# Shaping a minibinder for a plant methyltransferase domain

A tryptophan lies in one of the β-strands of this target, a methyltransferase type 11 domain-containing protein from flowering plants (Mesangiospermae). An 85-residue minibinder lays a helix across it and pairs two strands with strands of the target.

Target: MVQSLVISFDVSVSQRLPFFDNTLDIVHSMHVLSNWIPDAMLEFTLYDIYRVLRPGGLFWLDRFFCLGSQLNQTYVPMLDRVGFRNLRWNAGMKLERGIDKNEWYFSALLEKPMT

Starting binder: MIRSTIYVIELALTKEQFEELMEKLSKNPEFEEFVEVLEEARRRRGADTARDFIVFIVDLDDVFGKDDPEDFKRQLIELFESIQQ

The two are predicted to dock like this:
Amino acid sequence: MVQSLVISFDVSVSQRLPFFDNTLDIVHSMHVLSNWIPDAMLEFTLYDIYRVLRPGGLFWLDRFFCLGSQLNQTYVPMLDRVGFRNLRWNAGMKLERGIDKNEWYFSALLEKPMT
Amino acid sequence: MIRSTIYVIELALTKEQFEELMEKLSKNPEFEEFVEVLEEARRRRGADTARDFIVFIVDLDDVFGKDDPEDFKRQLIELFESIQQ
Repeated sequence: MVQSLVISFDVSVSQRLPFFDNTLDIVHSMHVLSNWIPDAMLEFTLYDIYRVLRPGGLFWLDRFFCLGSQLNQTYVPMLDRVGFRNLRWNAGMKLERGIDKNEWYFSALLEKPMT
Repeated sequence: MIRSTIYVIELALTKEQFEELMEKLSKNPEFEEFVEVLEEARRRRGADTARDFIVFIVDLDDVFGKDDPEDFKRQLIELFESIQQ
């Protein structure tokens, strides 16, 4: 059975996701998270995604927008700090736009550890 | 300010329906990454689990690209419904 529930959620004000702790098998974030979100608010949202995932659950970070240099300098450490294990990076997509044409969409599959 | 819509999709498929779904998804390159995610999730839950809760957090206003998350979701739902009997 396929069911859909539509809920409005505002990432920029660090709203809590409307799910209990350790409930979800997969969270897919497509084109919603980016370097436009202040670091503290983004980190709060990532902690909340981690909260709602069951141990062993997967966070599919899809089409995360940032500058190419920011990934390893800012966002990989942020994901590590939250507690995610990186299972793999999928191929990034370099955009031919923006200043210096160094904008990217990145994708990753991340895990909430079993413990 | 980024606003997001949450879609919750519950998959309650028999083993045969799941295999048919994976075959159909695998033939469309737009779903290649989703196939990888579903395979990994099933591997981690074990063979007896037929139910997945998938939460999609998508941007209603696409300010960074040409992708249409609502269209992606619509295609997925249509595919899932085509497999249900």

All structures and changes in binding here are predictions, not measurements. Replacements are always in the binder. Each mutant is made from and compared with the template, the best design so far.

## The first strand and the central helix

What happens with S4V in the first strand and E36D in the central helix?

Result: The predicted effect is positive, and both replacements enter the template. V4 trades serine's backbone hydrogen bond with target F9 for packing against V11. The shorter D36 forms a salt bridge with target R88, which E36 only grazed, and binder E40 joins in. Either replacement could be responsible.

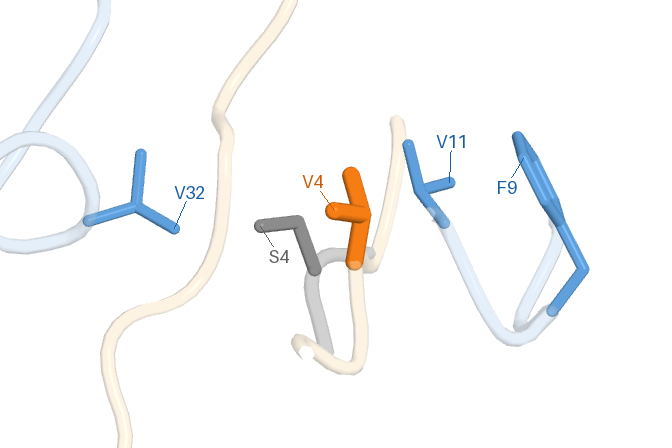
S4V beside target F9, V11 and V32, with the old side chain gray, the new one orange and target residues blue. Dashes in these pictures mark polar contacts in a single prediction; only those that persist from model to model count as bonds in the text.

## The second strand and the surrounding helices

How does V58R in the second strand fare with K66E in the last helix?

Result: The modelled interface deteriorates. R58 merely brushes target M30 and V32, E66 loses lysine's faint touch on target Y105, and binder E33 loses its hydrogen bond to target W60. A charge beside nonpolar side chains may be unwelcome, but these contacts settle little.

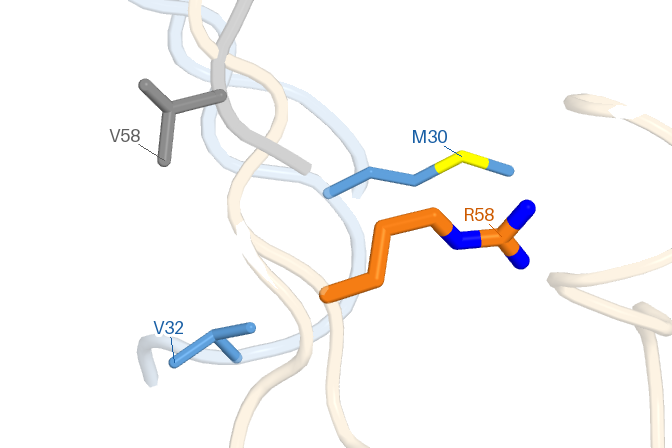
V58R near target M30 and V32, with the old binder laid onto the new pose.

What about F56Y in that strand, with L60I in the following loop?

Result: The predicted effect is neutral, so the template stays. Neither original residue holds a steady contact, and Y56 only skims target V27. The bond from binder E33 to target W60 disappears again, so losing it need not be costly.

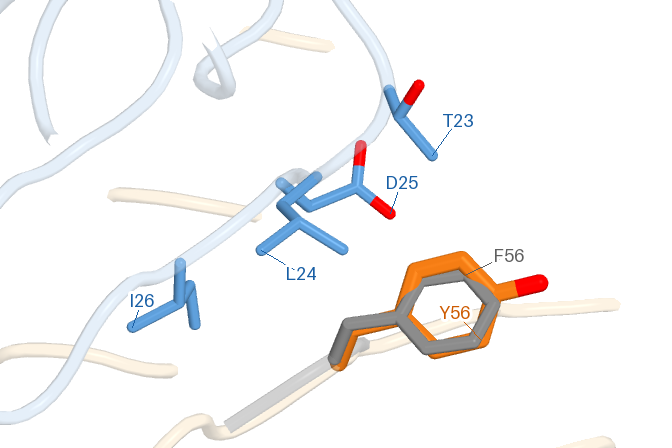
F56Y alongside target T23, L24, D25 and I26.

What does F34Q do in the central helix?

Result: The modelled interface deteriorates sharply. Glutamine still packs against target W60, as phenylalanine did, but neighbouring binder E33 loses contacts with target W60 and N90. A flexible, polar amide is probably a poor substitute for a nonpolar ring against tryptophan.

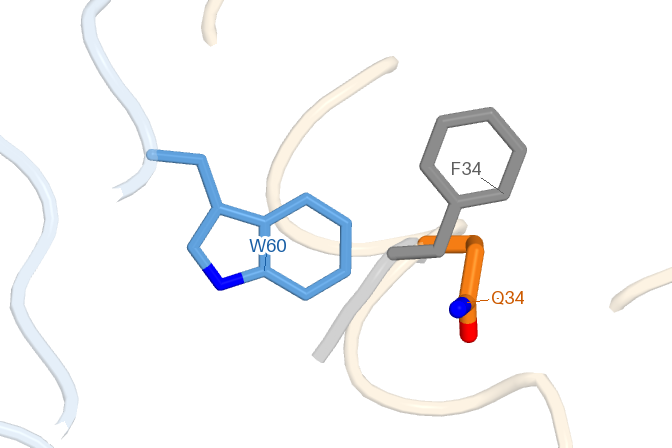
F34Q next to target W60.

How do L60V in the loop and F72Y in the last helix turn out?

Result: Their predicted effect is negative. V60 gains packing on target V32, but Y72 keeps only M30 of the H28 and M30 pair that F72 touched. Binder E33 also loses its hold on target W60, N90 and S107. The added hydroxyl may fit badly, though it is not tested alone.

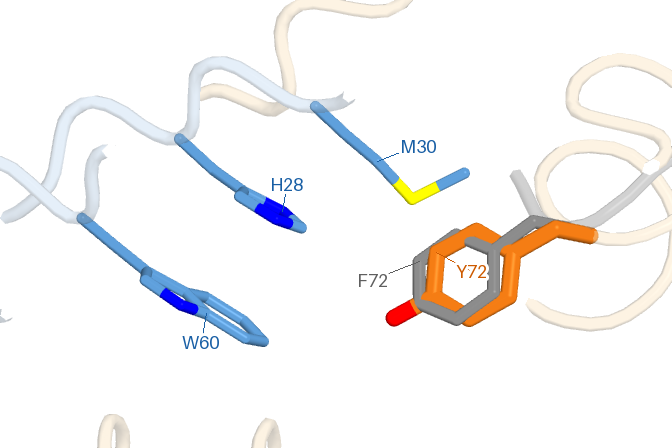
F72Y among target H28, M30 and W60.

What follows from R45K in the central helix, F56H in the second strand and D61E in the loop?

Result: The modelled interface holds level, and the template is kept. K45 preserves arginine's salt bridge with target D25. H56 gains packing on target L24 and backbone bonding to I26, while E61 grazes M30 and V32. The extra contacts bring no clear benefit.

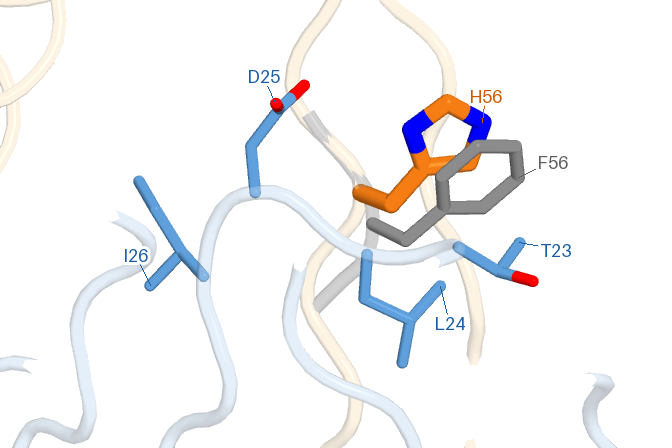
F56H alongside target T23, L24, D25 and I26.

## The outer edges of the interface

Does A12N in the first strand make a difference?

Result: The predicted effect is negligible, and it is not adopted. Alanine hardly reaches target M1, and asparagine finds no steady partner, suggesting that this side chain matters little.

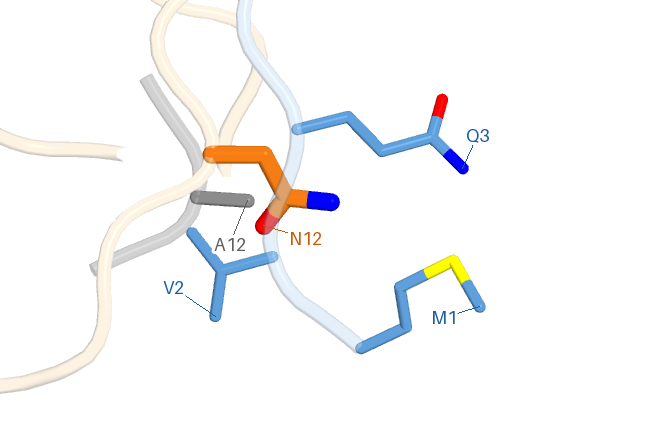
A12N near target M1, V2 and Q3.

What comes of R44E in the central helix and Q84Y near the binder's C-terminus?

Result: Here the modelled interface deteriorates. R44 packed on target L58 and formed a salt bridge with E111, whereas E44 turns to target R54 and G56. Y84 adds packing on target M1 and V2 and a hydrogen bond to M1's backbone. Losing the E111 pairing plausibly outweighs these gains.

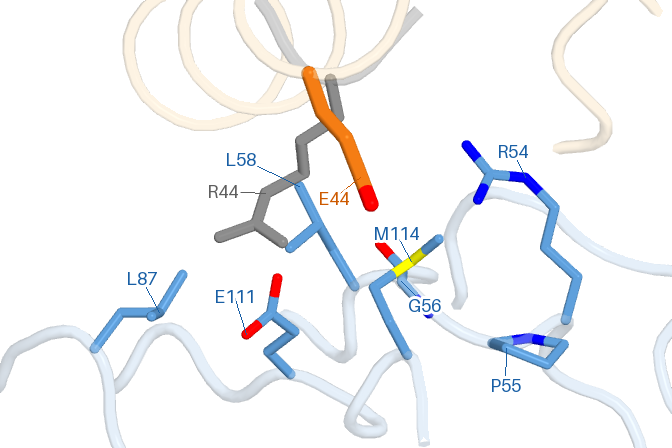
R44E with target R54, G56, L58, L87 and E111 among the surrounding residues.

How does the design respond to R43M in the central helix and F64V in the loop?

Result: The modelled interface is essentially unchanged, as is the template. M43 removes a positive charge near target R88, and V64 gives up slight touches on target H31 and Y105. Both positions appear peripheral, although small effects could cancel.

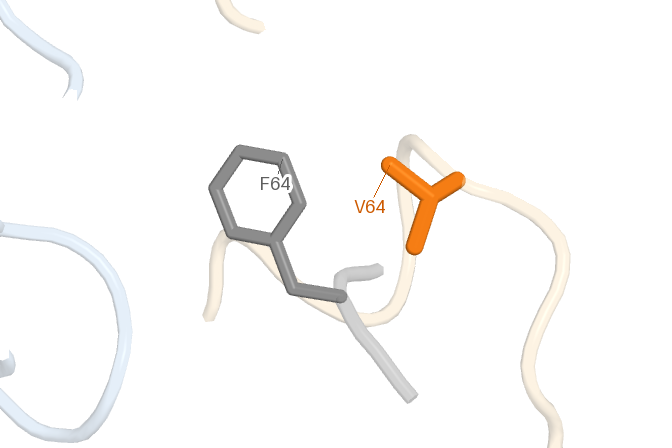
F64V with the old binder laid onto the new pose and no target residue close enough to draw.

## The paired strands and their flanks

What is the effect of V8I in the first strand, with D36Q and E40M in the central helix?

Result: It is predicted to be negative. I8 packs on target F19 as valine did, but both salt bridges to target R88 vanish. Q36 offers only a hydrogen bond, and M40 keeps packing on target L87 and L109 while losing L58. The missing acids are the likeliest cause.

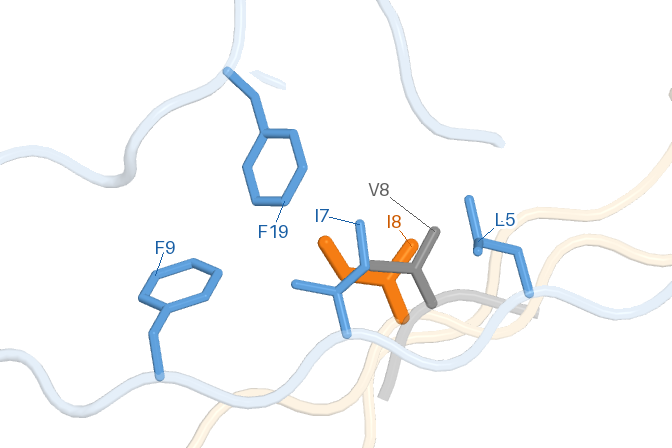
V8I among target L5, I7, F9 and F19.

What if the first strand takes I6M and V8N?

Result: The modelled interface deteriorates. M6 leaves target F9 and F19 for V32, and polar N8 barely reaches F19, where valine packed. Binder E33 also loses hydrogen bonds to target W60 and S107. The two target phenylalanines probably need close nonpolar cover.

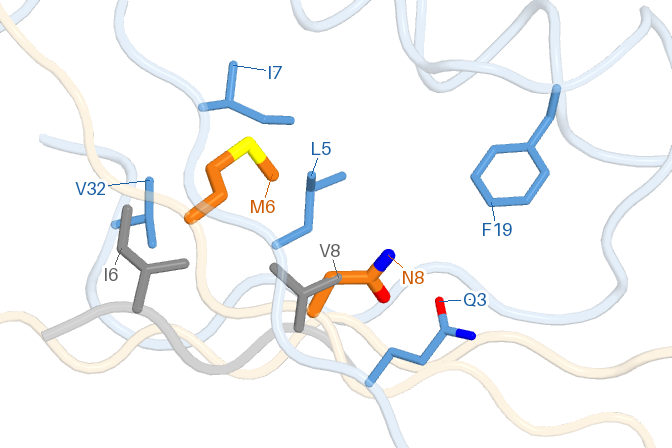
I6M and V8N near target Q3, L5, I7, F19 and V32, with the old binder laid onto the new pose.

Where do I54T in the second strand and F72N in the last helix lead?

Result: The predicted effect is strongly negative, and the binder cannot be placed reliably. I54 had no steady target contact, while F72 packed on target H28 and M30. Smaller, more polar residues could weaken that packing or the binder's own core.

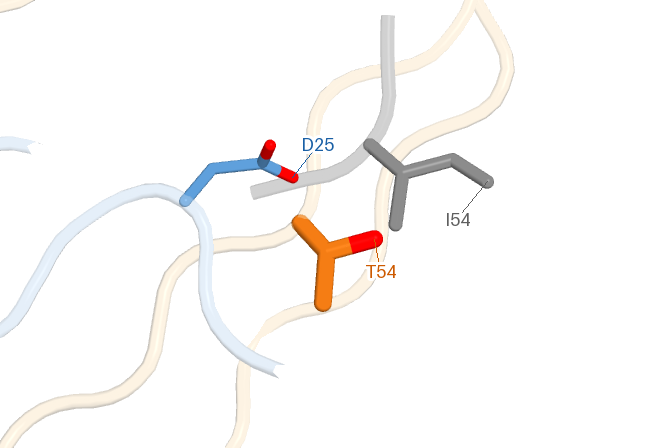
I54T near target D25, with the mutant laid onto the template's pose.

And D59P, at the end of the second strand?

Result: The modelled interface improves, making this mutant the template. Aspartate only brushed target M30, whereas proline packs on H31 and V32. The pose shifts, bringing binder V4, I6 and Y7 against target F9, I7 and S4, respectively. A rigid, nonpolar ring seems to suit this target loop.

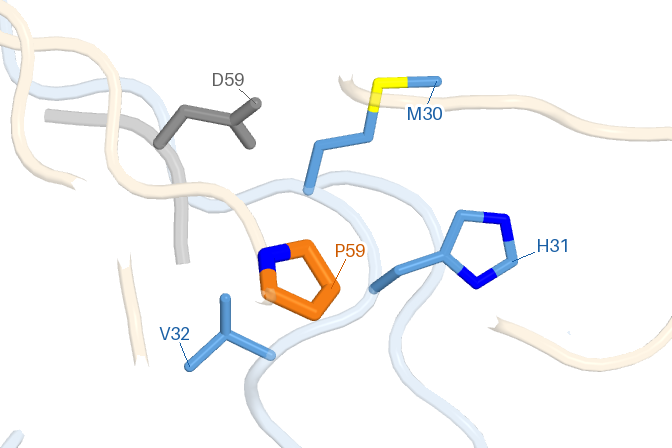
D59P beside target M30, H31 and V32, with the old binder laid onto the new pose.

What do M1R at the N-terminus and V8D in the first strand do?

Result: Their predicted effect is severely negative, leaving no trustworthy pose. Binder M1 had packed on target D10, and V8 on F19 while bonding to Q3's backbone. Aspartate forms strands poorly and puts charge by an aromatic ring, so V8D is suspect, though not isolated.

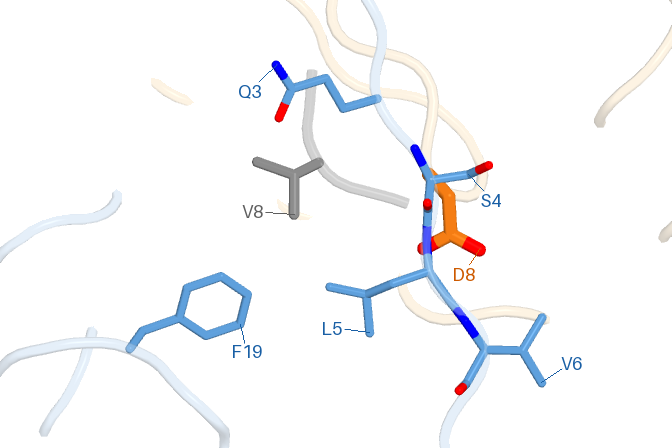
V8D near target Q3, S4, L5, V6 and F19, with the mutant laid onto the template's pose.

How about F34Y in the central helix and I77E in the last helix?

Result: The modelled interface deteriorates greatly. Y34 keeps the packing on target W60 and adds a hydrogen bond to H28. E77 loses isoleucine's packing on target V2, and the first strand's backbone pairing rearranges. Both replacements add polarity at nonpolar contacts, and either could be at fault.

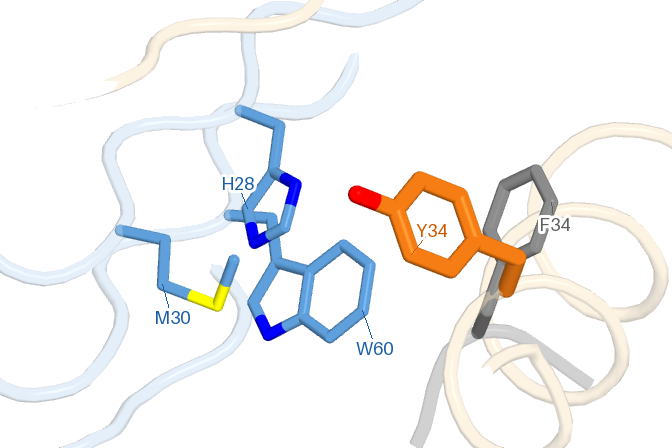
F34Y with target H28, M30 and W60.

What happens when I2E near the N-terminus joins F53A in the second strand and P69A in the last helix?

Result: The predicted effect is positive, and all three are carried forward. A53 retains phenylalanine's packing on target L24 and backbone bonds to D25 and I26, so the ring appears dispensable. E2 loses packing on target V11 and I37, and A69 keeps M30 but loses H31. These contacts do not explain the gain.

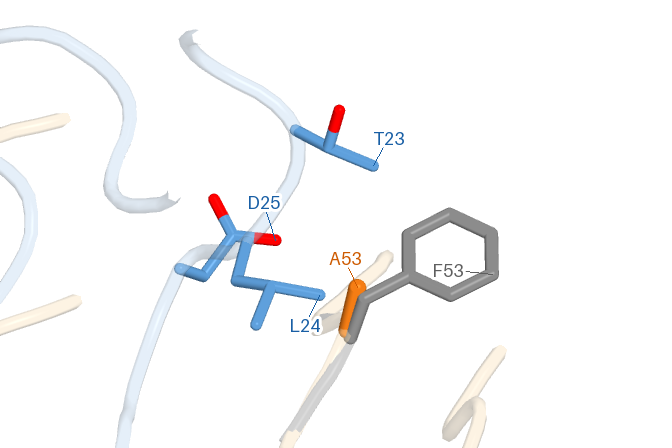
F53A beside target T23, L24 and D25.

How does the first strand take to I6L and I9V?

Result: The modelled interface improves, and the template adopts both. I6 packed only on target F19, while L6 also reaches V11, L17 and P18 and bonds to F9's backbone. V9 gains a contact with target V6, and binder V8 pairs with target I7. Leucine's different branching may fit this nonpolar patch better.

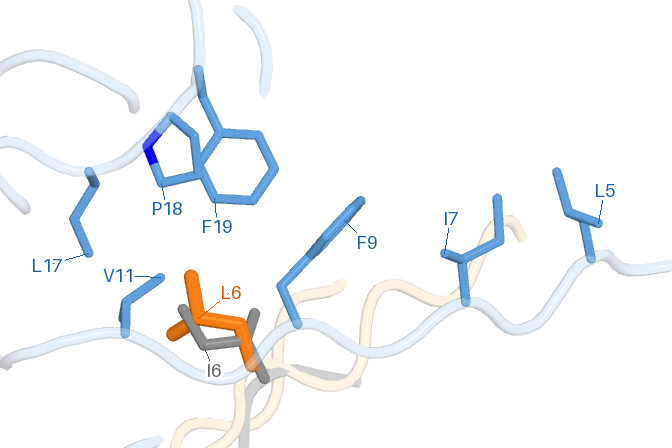
I6L among target L5, I7, F9, V11, L17, P18 and F19.

## The helices and their charged partners

What do R45K in the central helix, V58I in the second strand, and D68E and E81R in the last helix do together?

Result: Their predicted effect is positive, and all four join the template. D68 only grazed target M30 and H31, but the longer E68 packs on both, hydrogen-bonds to H31 and forms a salt bridge with R63. K45 keeps the bridge to target D25 without arginine's closeness to positive R54. I58 barely meets the target, and R81 has no steady contact. E68 is a plausible, unproven source of the gain.

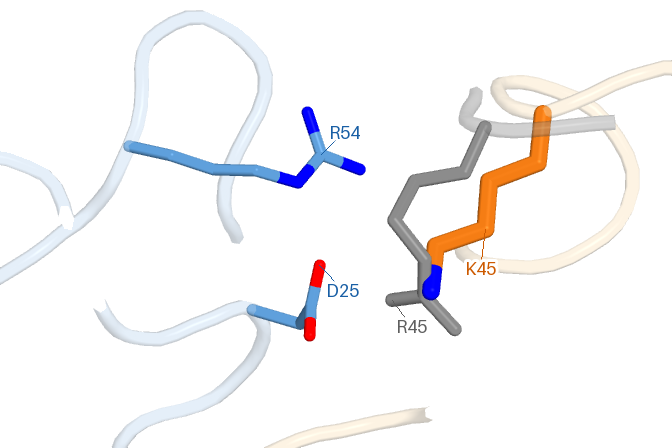
R45K with target D25 and R54.

What results from E2V near the N-terminus, R44E in the central helix and P59D in the second strand?

Result: The modelled interface deteriorates markedly. V2 keeps the backbone bond to target V11. E44 again pairs with target R54, but now faces E111 with a like charge, and D59 surrenders proline's packing on target H31 and V32. Binder D36 also loses target R88. Earlier mutants point to both R44E and P59D as likely causes.

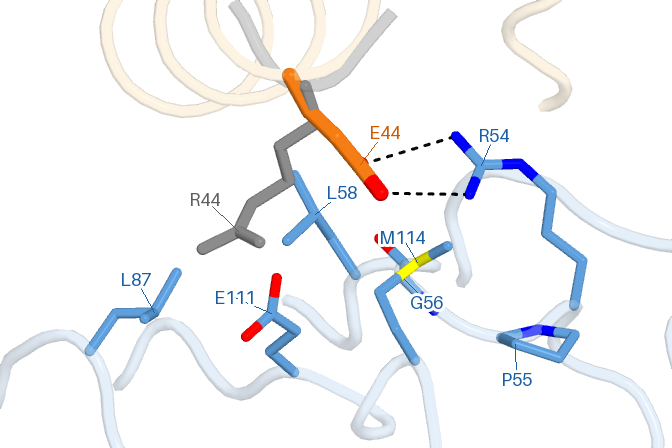
R44E with target R54, G56, L58, L87 and E111 among the surrounding residues.

## What this target asks of a binder

The best design is the template completed by R45K, V58I, D68E and E81R. Its modelled interface is confident and greatly improved over the start.

Final binder: MERVTLYVVELALTKEQFEELMEKLSKNPEFEEFVDVLEEARRRKGADTARDAIVFIIPLDDVFGKDEAEDFKRQLIELFRSIQQ

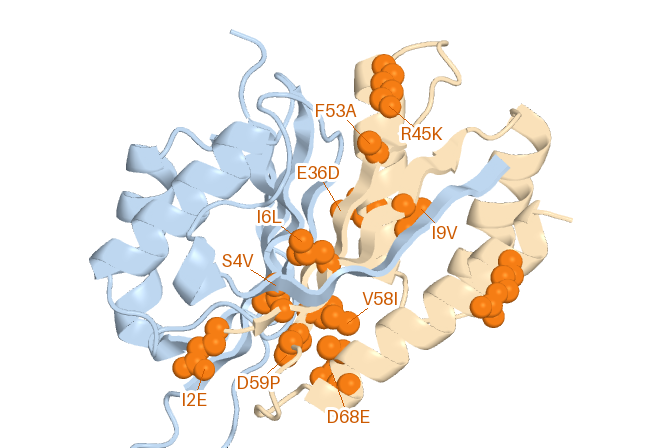
The final complex, with the target pale blue, the binder pale orange and side chains that differ from the start as orange spheres.

The predictions favor two binder strands paired through their backbones, one along target M1 to V11 and the other along D25 to M30. Nonpolar side chains reinforce them: binder L6 and V8 cover target F19, and P59 rests on target H31 and V32. Binder F34, V37 and F72 gather around target W60. The evidence is most direct for phenylalanine at 34 and proline at 59, both tested by single replacements.

Around this packing, the predictions favor matched charges: binder acids at 36 and 40 for target R88, arginine at 44 for E111, lysine or arginine at 45 for D25, and glutamate at 68 for R63 and H31. Binder positions 12, 43, 56 and 64 appear tolerant.

They disfavor mutants with more polar residues at binder positions 8, 34 or 72, an acid at 44 or 59, or no acids facing target R88. Most of these warnings come from combined replacements, and a new hydrogen bond or salt bridge does not by itself ensure better predicted binding.